# A minibinder against a bacterial CheW-like protein

The target is a bacterial protein containing a CheW-like domain, and the sequence here may be just one domain of it.

Target sequence: MKESSDNSIKSRTIEKDIEFNQWVTFNINNELFAIDALQVREVLKYSEITPVPSTNAYVRGLINLRGKVVTVIDTRLMFSLAHREPDDDTNIILVDFNQEEMVGFIVDSVDEVVDIPMKSIEVAPKFSDNDTKSGFVKGVTFYNNNLIILLEIQKIISYITPAIEDETPGF

Starting binder, 83 residues: NDREFNRLAEQSFRRFRAAYYAFLAIFEGNDDEDLREDRRRLERLLEEAWRLLRIFVRDRSYDAYRELRRVLREIERILRRLQ

Backbone model:
């Protein structure tokens, strides 16, 4: 619930032998996922995306963010889920792609920033690949009555990098 | 009600977790040829249990919960035999 506060932010992070990390939680297909809050630059409401030709269906296109071109990824398609039409809850989560560029991830909705005790994070199950993308999962936790799948954003970035660098328009 | 759902979801997660760690304890770093079929069957069952747990939590599907219980019992039966 705490997004920020004065000195209480510091006392929040130093509570009695329990270490916390902050996560931005979001929904894809009614499942709750999270990315380390320190990796998130910005959360935008969904806006019209300029389509680009791509061999990867999950590359939806481009947006212009204050003069910068940002490639936008459809997380549902990246996870091999059916496409969903955007609605008023649809958001784009922006993260750094490299030192000069950002990438956006379309999600069904953004929930909140939560403090998750690091000791509550369990090893993510790893199986033979039938749903892909277990390499993107840093861990899982059952916290505040929610099953949360914690994603490793850098592995996602590595996965999509070829599609972005080979298919981003050169304007 | 919400309290019962939360209890069952947390219980199911802990049960799945225990089974998964027991699987790892038996098979991580272990190439025993006599166990290869049990390993493959457990991997399939654990993958199915994980899928069912996510469906139960996502949709509050008690049909998925019932099937999850069945799959977890089979996993646990195999693990007990191997210990």
């Amino acid at each position: 619930m705490k997004e920020s506060s004065d000195n209480s932010i510091k006392s929040r992070t130093i509570e009695k032998d329990i270490e916390f990390n902050q996560w931005v939680t979001f929904n894809i297909n009614n499942e709750l996922f999270a990315i380390d809050a320190l990796q998130v630059r910005e959360v935008l409401k969904y806006s019209e995306i300029t389509p680009v030709p791509s061999t990867n269906a999950y590359v939806r296109g481009l947006i212009n963010l204050r003069g910068k071109v940002v490639t936008v990824i459809d997380t549902r398609l990246m996870f091999s889920l059916a496409h969903r039409e955007p609605d008023d809850d649809t958001n784009i989560i922006l993260v750094d792609f490299n030192q000069e560029e950002m990438v956006g991830f379309i999600v069904d909705s953004v929930d909140e920033v939560v403090d998750i005790p690091m000791k509550s994070i369990e090893v993510a199950p790893k199986f033979s690949d039938n749903d892909t993308k277990s390499g993107f999962v840093k861990g899982v936790t059952f916290y505040n009555n929610n099953l949360i799948i914690l994603l490793e954003i850098q592995k996602i970035i590595s996965y999509i990098t070829p599609a972005i660098e080979d298919e981003t328009p050169g304007f | 009600n919400d309290r019962e759902f939360n209890r069952l979801a947390e219980q199911s997660f802990r049960r799945f977790r225990a089974a998964y760690y027991a699987f790892l304890a038996i098979f991580e770093g272990n190439d025993d040829e006599d166990l290869r079929e049990d390993r493959r069957r457990l991997e399939r069952l654990l993958e199915e249990a994980w899928r069912l747990l996510r469906i139960f939590v996502r949709d509050r599907s008690y049909d998925a919960y019932r099937e999850l219980r069945r799959v977890l019992r089979e996993i646990e039966r195999i693990l007990r035999r191997l210990q």

The site spans strands and loops. On the target's strands lie Glu31, Val140, Phe142, Leu147 and Ile149, while its loops supply Asn30, Asn145 and the stretch from Glu122 to Phe127. The binder meets this surface with helices 1 and 2.

All structures and binding outcomes here are computed, with no experimental measurement behind them. Each step makes one substitution in the incumbent, the best binder so far, and is compared with it.

## 1. Arginine 58 to leucine

For the arginine 58 to leucine variant, predicted affinity declines sharply. In the incumbent, Arg58 on helix 2 lies against the target's Asn30 and Glu31. The variant cannot be placed on the target with confidence, so its contacts are unknown. A shorter, hydrophobic side chain plausibly suits this polar, acidic patch poorly. Arg58 stays.

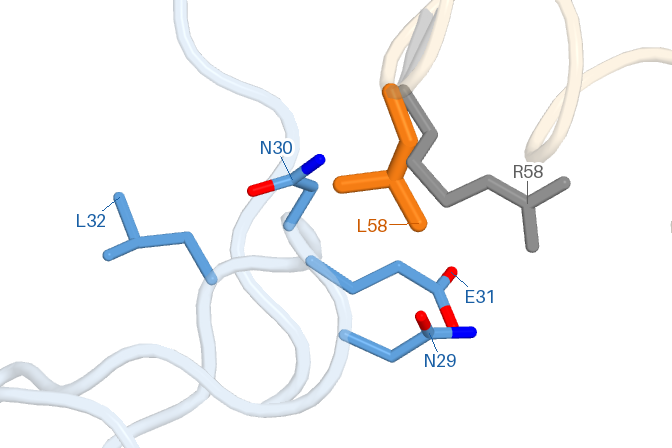
Arginine 58 to leucine, overlaid on the incumbent's pose, with the old side chain gray, the new one orange and target residues Asn29 to Leu32 blue. Dashes in these pictures mark polar contacts in a single prediction; the text counts only contacts that most of the models share.

## 2. Asparagine 6 to histidine

Changing asparagine 6 to histidine is predicted to preserve the incumbent's affinity. Asn6, early in helix 1, rests against the target's Asn145. Histidine keeps that contact and adds a hydrogen bond to the same residue's backbone. The bond brings no evident gain, perhaps because it replaces bonds to water, and Asn6 is retained.

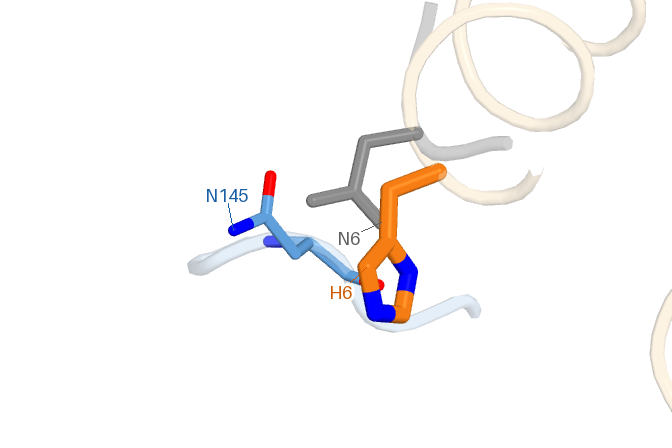
Asparagine 6 to histidine, beside the target's Asn145.

## 3. Arginine 58 to phenylalanine

The binder is modified by changing arginine 58 to phenylalanine, and its computed affinity falls steeply. Arginine's contacts with the target's Asn30 and Glu31 give way to a complex too uncertain to interpret. Since a large ring fails as leucine does, bulk alone seems unable to replace a flexible, positively charged side chain. The incumbent stands.

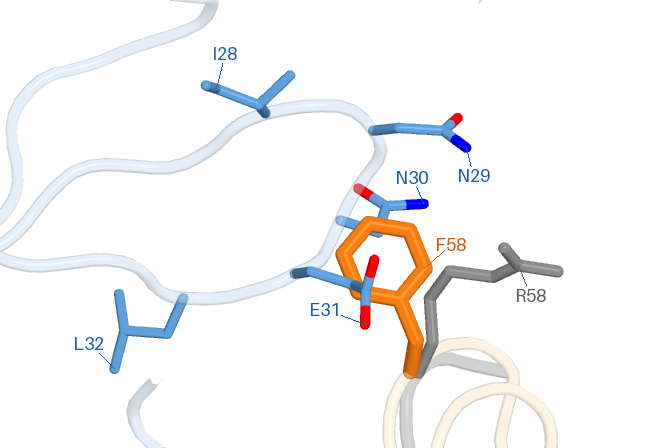
Arginine 58 to phenylalanine, overlaid on the incumbent's pose near target residues Ile28 to Leu32.

## 4. Tyrosine 20 to alanine

Bearing the tyrosine 20 to alanine substitution, the binder is predicted to bind far less strongly. Tyr20 on helix 1 sets its ring against the target's Pro125 and Phe127 and hydrogen bonds to the backbone of Lys126. The alanine variant has no reliable binding arrangement. A methyl group can supply neither the ring's surface nor its hydrogen bond, though this step cannot separate the two losses. Tyr20 is kept.

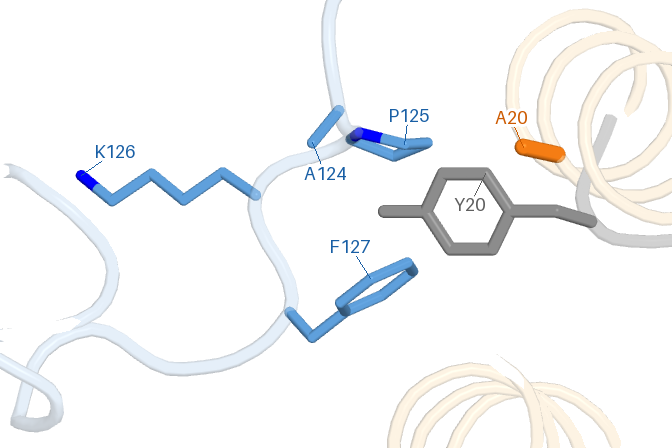
Tyrosine 20 to alanine, at the target loop from Ala124 to Phe127.

## 5. Glutamate 10 to tryptophan

For the glutamate 10 to tryptophan variant, modelled affinity declines. Glu10 on helix 1 lies against the target's Phe142, and tryptophan does too. Pairing aromatic rings might look attractive, but the indole finds no additional partner and the negative charge is gone. The contacts do not explain the decline, and Glu10 remains.

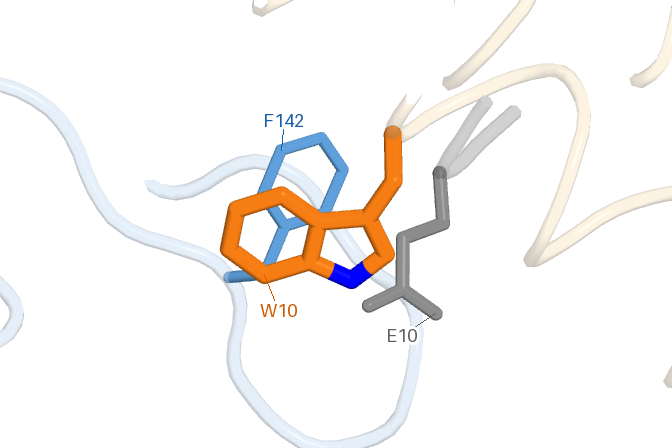
Glutamate 10 to tryptophan, next to the target's Phe142.

## 6. Phenylalanine 16 to isoleucine

Replacing phenylalanine 16 with isoleucine is predicted to leave affinity about level with the incumbent's. Phe16 on helix 1 leans on the target's Pro125, which isoleucine only grazes. Elsewhere, binder Leu53 gains contact with target Leu147, while binder Glu47 loses contact with target Phe127. These shifts may offset one another, or the ring may contribute little. The substitution is not carried forward.

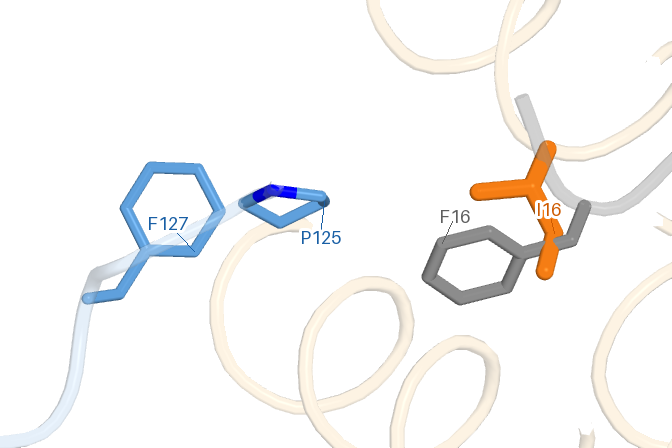
Phenylalanine 16 to isoleucine, with the target's Pro125 and Phe127.

## 7. Arginine 58 to valine

With arginine 58 changed to valine, the binder's predicted affinity drops a long way. No trustworthy complex emerges to compare with arginine's fit against the target's Asn30 and Glu31. Valine is short and less favorable in a helix, but the likelier explanation is what it shares with leucine and phenylalanine: it has no charged or polar tip for this patch. Arg58 stays.

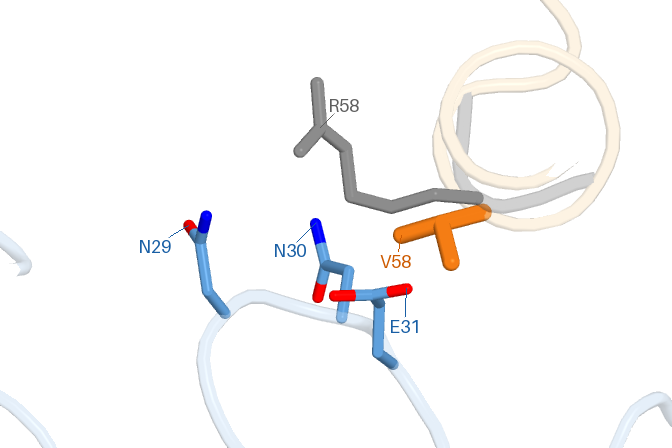
Arginine 58 to valine, overlaid on the incumbent's pose beside the target's Asn29, Asn30 and Glu31.

## 8. Alanine 9 to leucine

Carrying the alanine 9 to leucine substitution, the binder is expected to bind with essentially unchanged strength. This helix 1 position touches the target's Phe142 with either side chain, and binder Arg58 shifts from target Asn30 to Asn29. There appears to be room for a larger hydrophobic group but no reward for it, so Ala9 is retained.

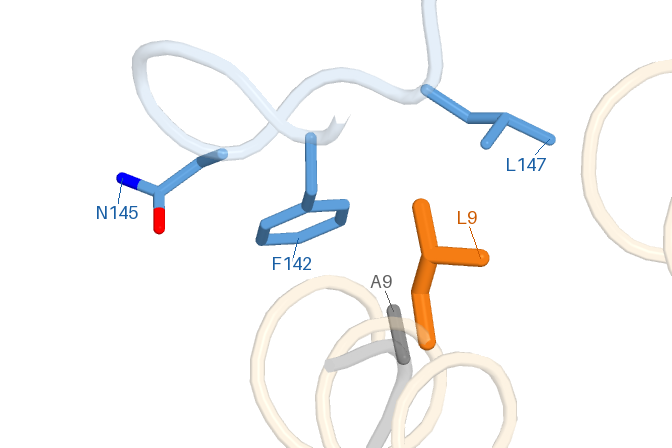
Alanine 9 to leucine, near the target's Phe142, Asn145 and Leu147.

## 9. Arginine 3 to alanine

For the arginine 3 to alanine variant, predicted affinity improves. Neither side chain makes a consistent contact with the target, so the interface offers no explanation. Alanine favors helices, and removing a positive charge near a helix's amino end can stabilize it, so the benefit may arise within helix 1 itself. The Ala3 variant becomes the incumbent.

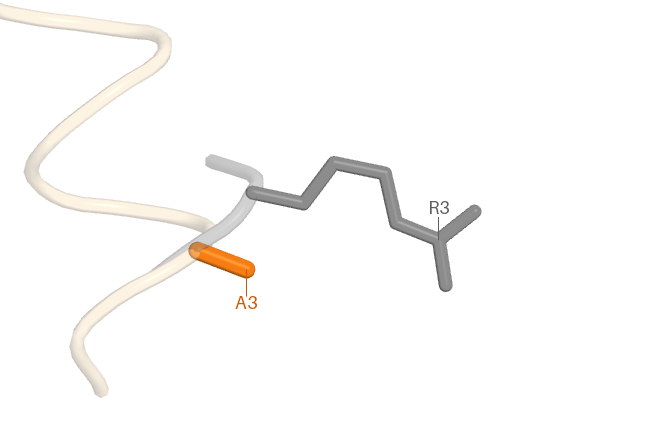
Arginine 3 to alanine, with no target residue close enough to be drawn.

## 10. Glutamate 10 to valine

Changing glutamate 10 to valine is predicted to reduce affinity greatly relative to the new incumbent. Glutamate rests on the target's Phe142, whereas the valine variant's placement is too doubtful to show any contacts. With both a small and a large hydrophobic replacement faring worse, glutamate's charge or polarity may matter more than its size. Glu10 is kept.

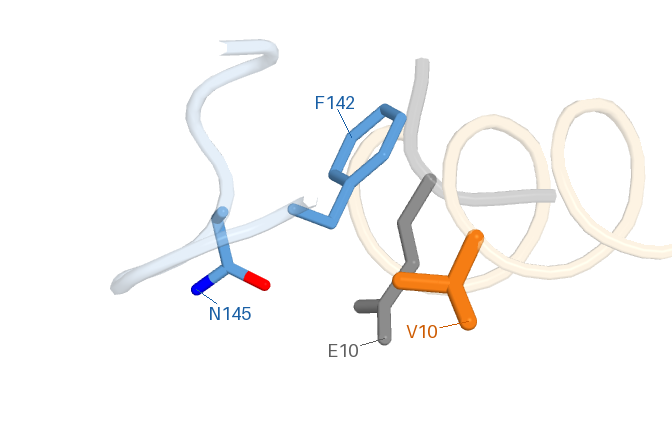
Glutamate 10 to valine, with the target's Phe142 and Asn145.

## 11. Valine 57 to phenylalanine

The binder is altered by changing valine 57 to phenylalanine, and its modelled affinity rises. In the incumbent, Val57 on helix 2 only brushes the target's Leu147. Phenylalanine settles against Leu147 and also reaches Phe142 and Asn146, while binder Ala9 loses its contact with Phe142. The ring probably covers a largely hydrophobic surface that valine is too short to reach. Phe57 joins Ala3 in the incumbent.

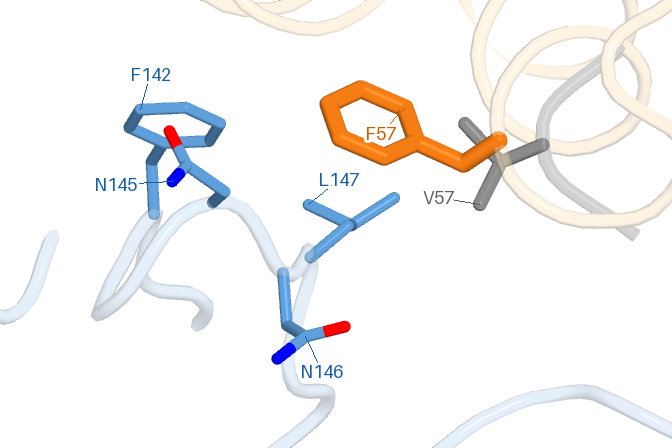
Valine 57 to phenylalanine, among the target's Phe142, Asn145, Asn146 and Leu147.

## 12. Arginine 58 to glutamine

Bearing the arginine 58 to glutamine substitution, the binder is predicted to bind much less strongly. Glutamine keeps the contact with the target's Asn30 and hydrogen bonds to the backbone of Asn29, but loses Glu31. Binder Phe13 and Tyr21 also stop packing against target Glu122.

Polarity alone is evidently insufficient. Every replacement at this position gives up arginine's reach and its positive charge near Glu31, either of which could matter, although Arg58 shows no salt bridge. It stays in the incumbent.

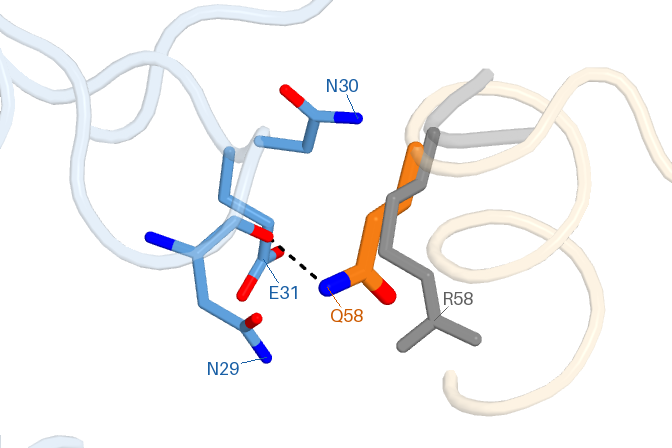
Arginine 58 to glutamine, beside the target's Asn29, Asn30 and Glu31.

## 13. Arginine 17 to phenylalanine

For the arginine 17 to phenylalanine variant, computed affinity improves greatly. Arg17 on helix 1 lies along the target's Glu122 and forms a salt bridge with it. Phenylalanine gives up the bridge but still touches Glu122 and extends to Pro125 and Val140. Binder Tyr20 also gains contact with target Val123. Burying this nonpolar surface seems to be worth more than an ion pair that must compete with water. Phe17 enters the incumbent alongside Ala3 and Phe57.

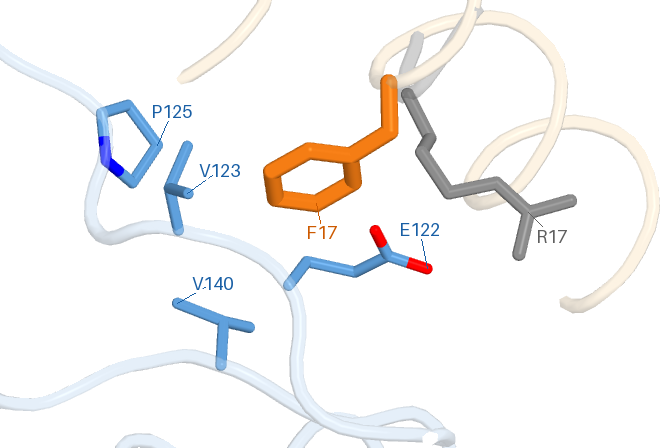
Arginine 17 to phenylalanine, with the target's Glu122, Val123, Pro125 and Val140.

## 14. Glutamate 47 to isoleucine

Exchanging glutamate 47 for isoleucine is predicted to keep affinity near the incumbent's. Both side chains lie against the target's Phe127 from helix 2. Binder Glu43 gains contact with that ring, but binder Trp50 loses it, and binder Tyr20 parts from target Val123. The added hydrophobicity appears to rearrange the packing without a net gain, and Glu47 remains.

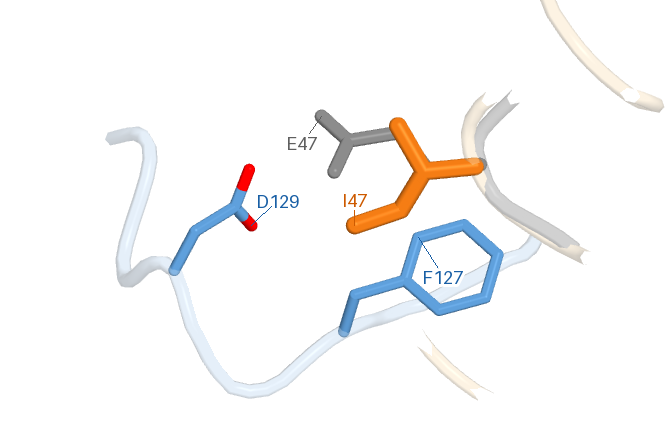
Glutamate 47 to isoleucine, near the target's Phe127 and Asp129.

## 15. Glutamate 10 to methionine

When glutamate 10 is changed to methionine, the binder's expected affinity falls sharply. Glutamate's contact with the target's Phe142 has no counterpart to inspect, because the variant's complex is uncertain. Methionine is flexible and similar in length, which again points toward charge or polarity. Glu10 shows no salt bridge or hydrogen bond to the target, however, so the cause is unresolved. The incumbent is unchanged.

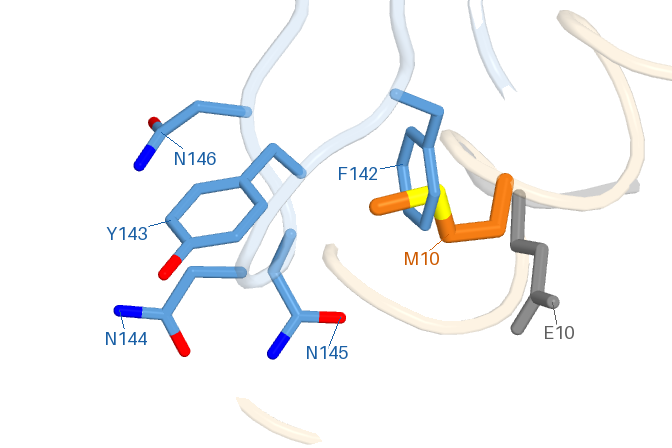
Glutamate 10 to methionine, overlaid on the incumbent's pose along target residues Phe142 to Asn146.

## The resulting design

The best design overall combines arginine 3 to alanine, valine 57 to phenylalanine and arginine 17 to phenylalanine. It is predicted to bind far better than the starting binder, and its interface is modelled with confidence.

Final binder: NDAEFNRLAEQSFRRFFAAYYAFLAIFEGNDDEDLREDRRRLERLLEEAWRLLRIFFRDRSYDAYRELRRVLREIERILRRLQ

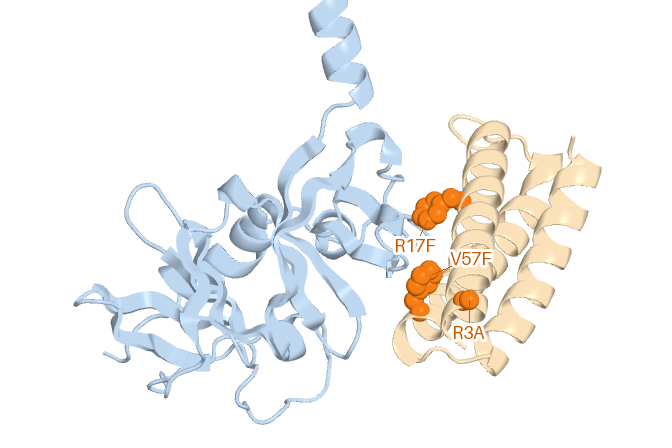
The whole final complex, with the target pale blue, the binder pale orange and the side chains that differ from the start as orange spheres.

## What this target wants from a binder

The predictions favor aromatic side chains over the target's nonpolar surface. Binder Phe17 covers target Pro125 and Val140, binder Phe57 covers Phe142 and Leu147, and binder Tyr20 holds the Pro125 to Phe127 loop through packing and a backbone hydrogen bond. Binder Phe13, Tyr21 and Trp50 fill out this interface, and Arg54 forms a salt bridge with target Glu31, but their importance rests on contacts alone because none is substituted.

The predictions also favor keeping two charged binder residues: Arg58 beside target Asn30 and Glu31, and Glu10 beside target Phe142. Away from the interface, they prefer alanine to arginine at position 3. Binder positions 6, 9, 16 and 47 each tolerate the one alternative tried, without benefit.

The changes to avoid, on this computed evidence, are trimming Tyr20 to alanine, making position 10 hydrophobic, and replacing Arg58 with a neutral residue, even a polar one. Added hydrophobic bulk is favored where it reaches new nonpolar target surface, as at positions 17 and 57, and earns nothing where it merely touches the same neighbor, as at 9, 10 and 47.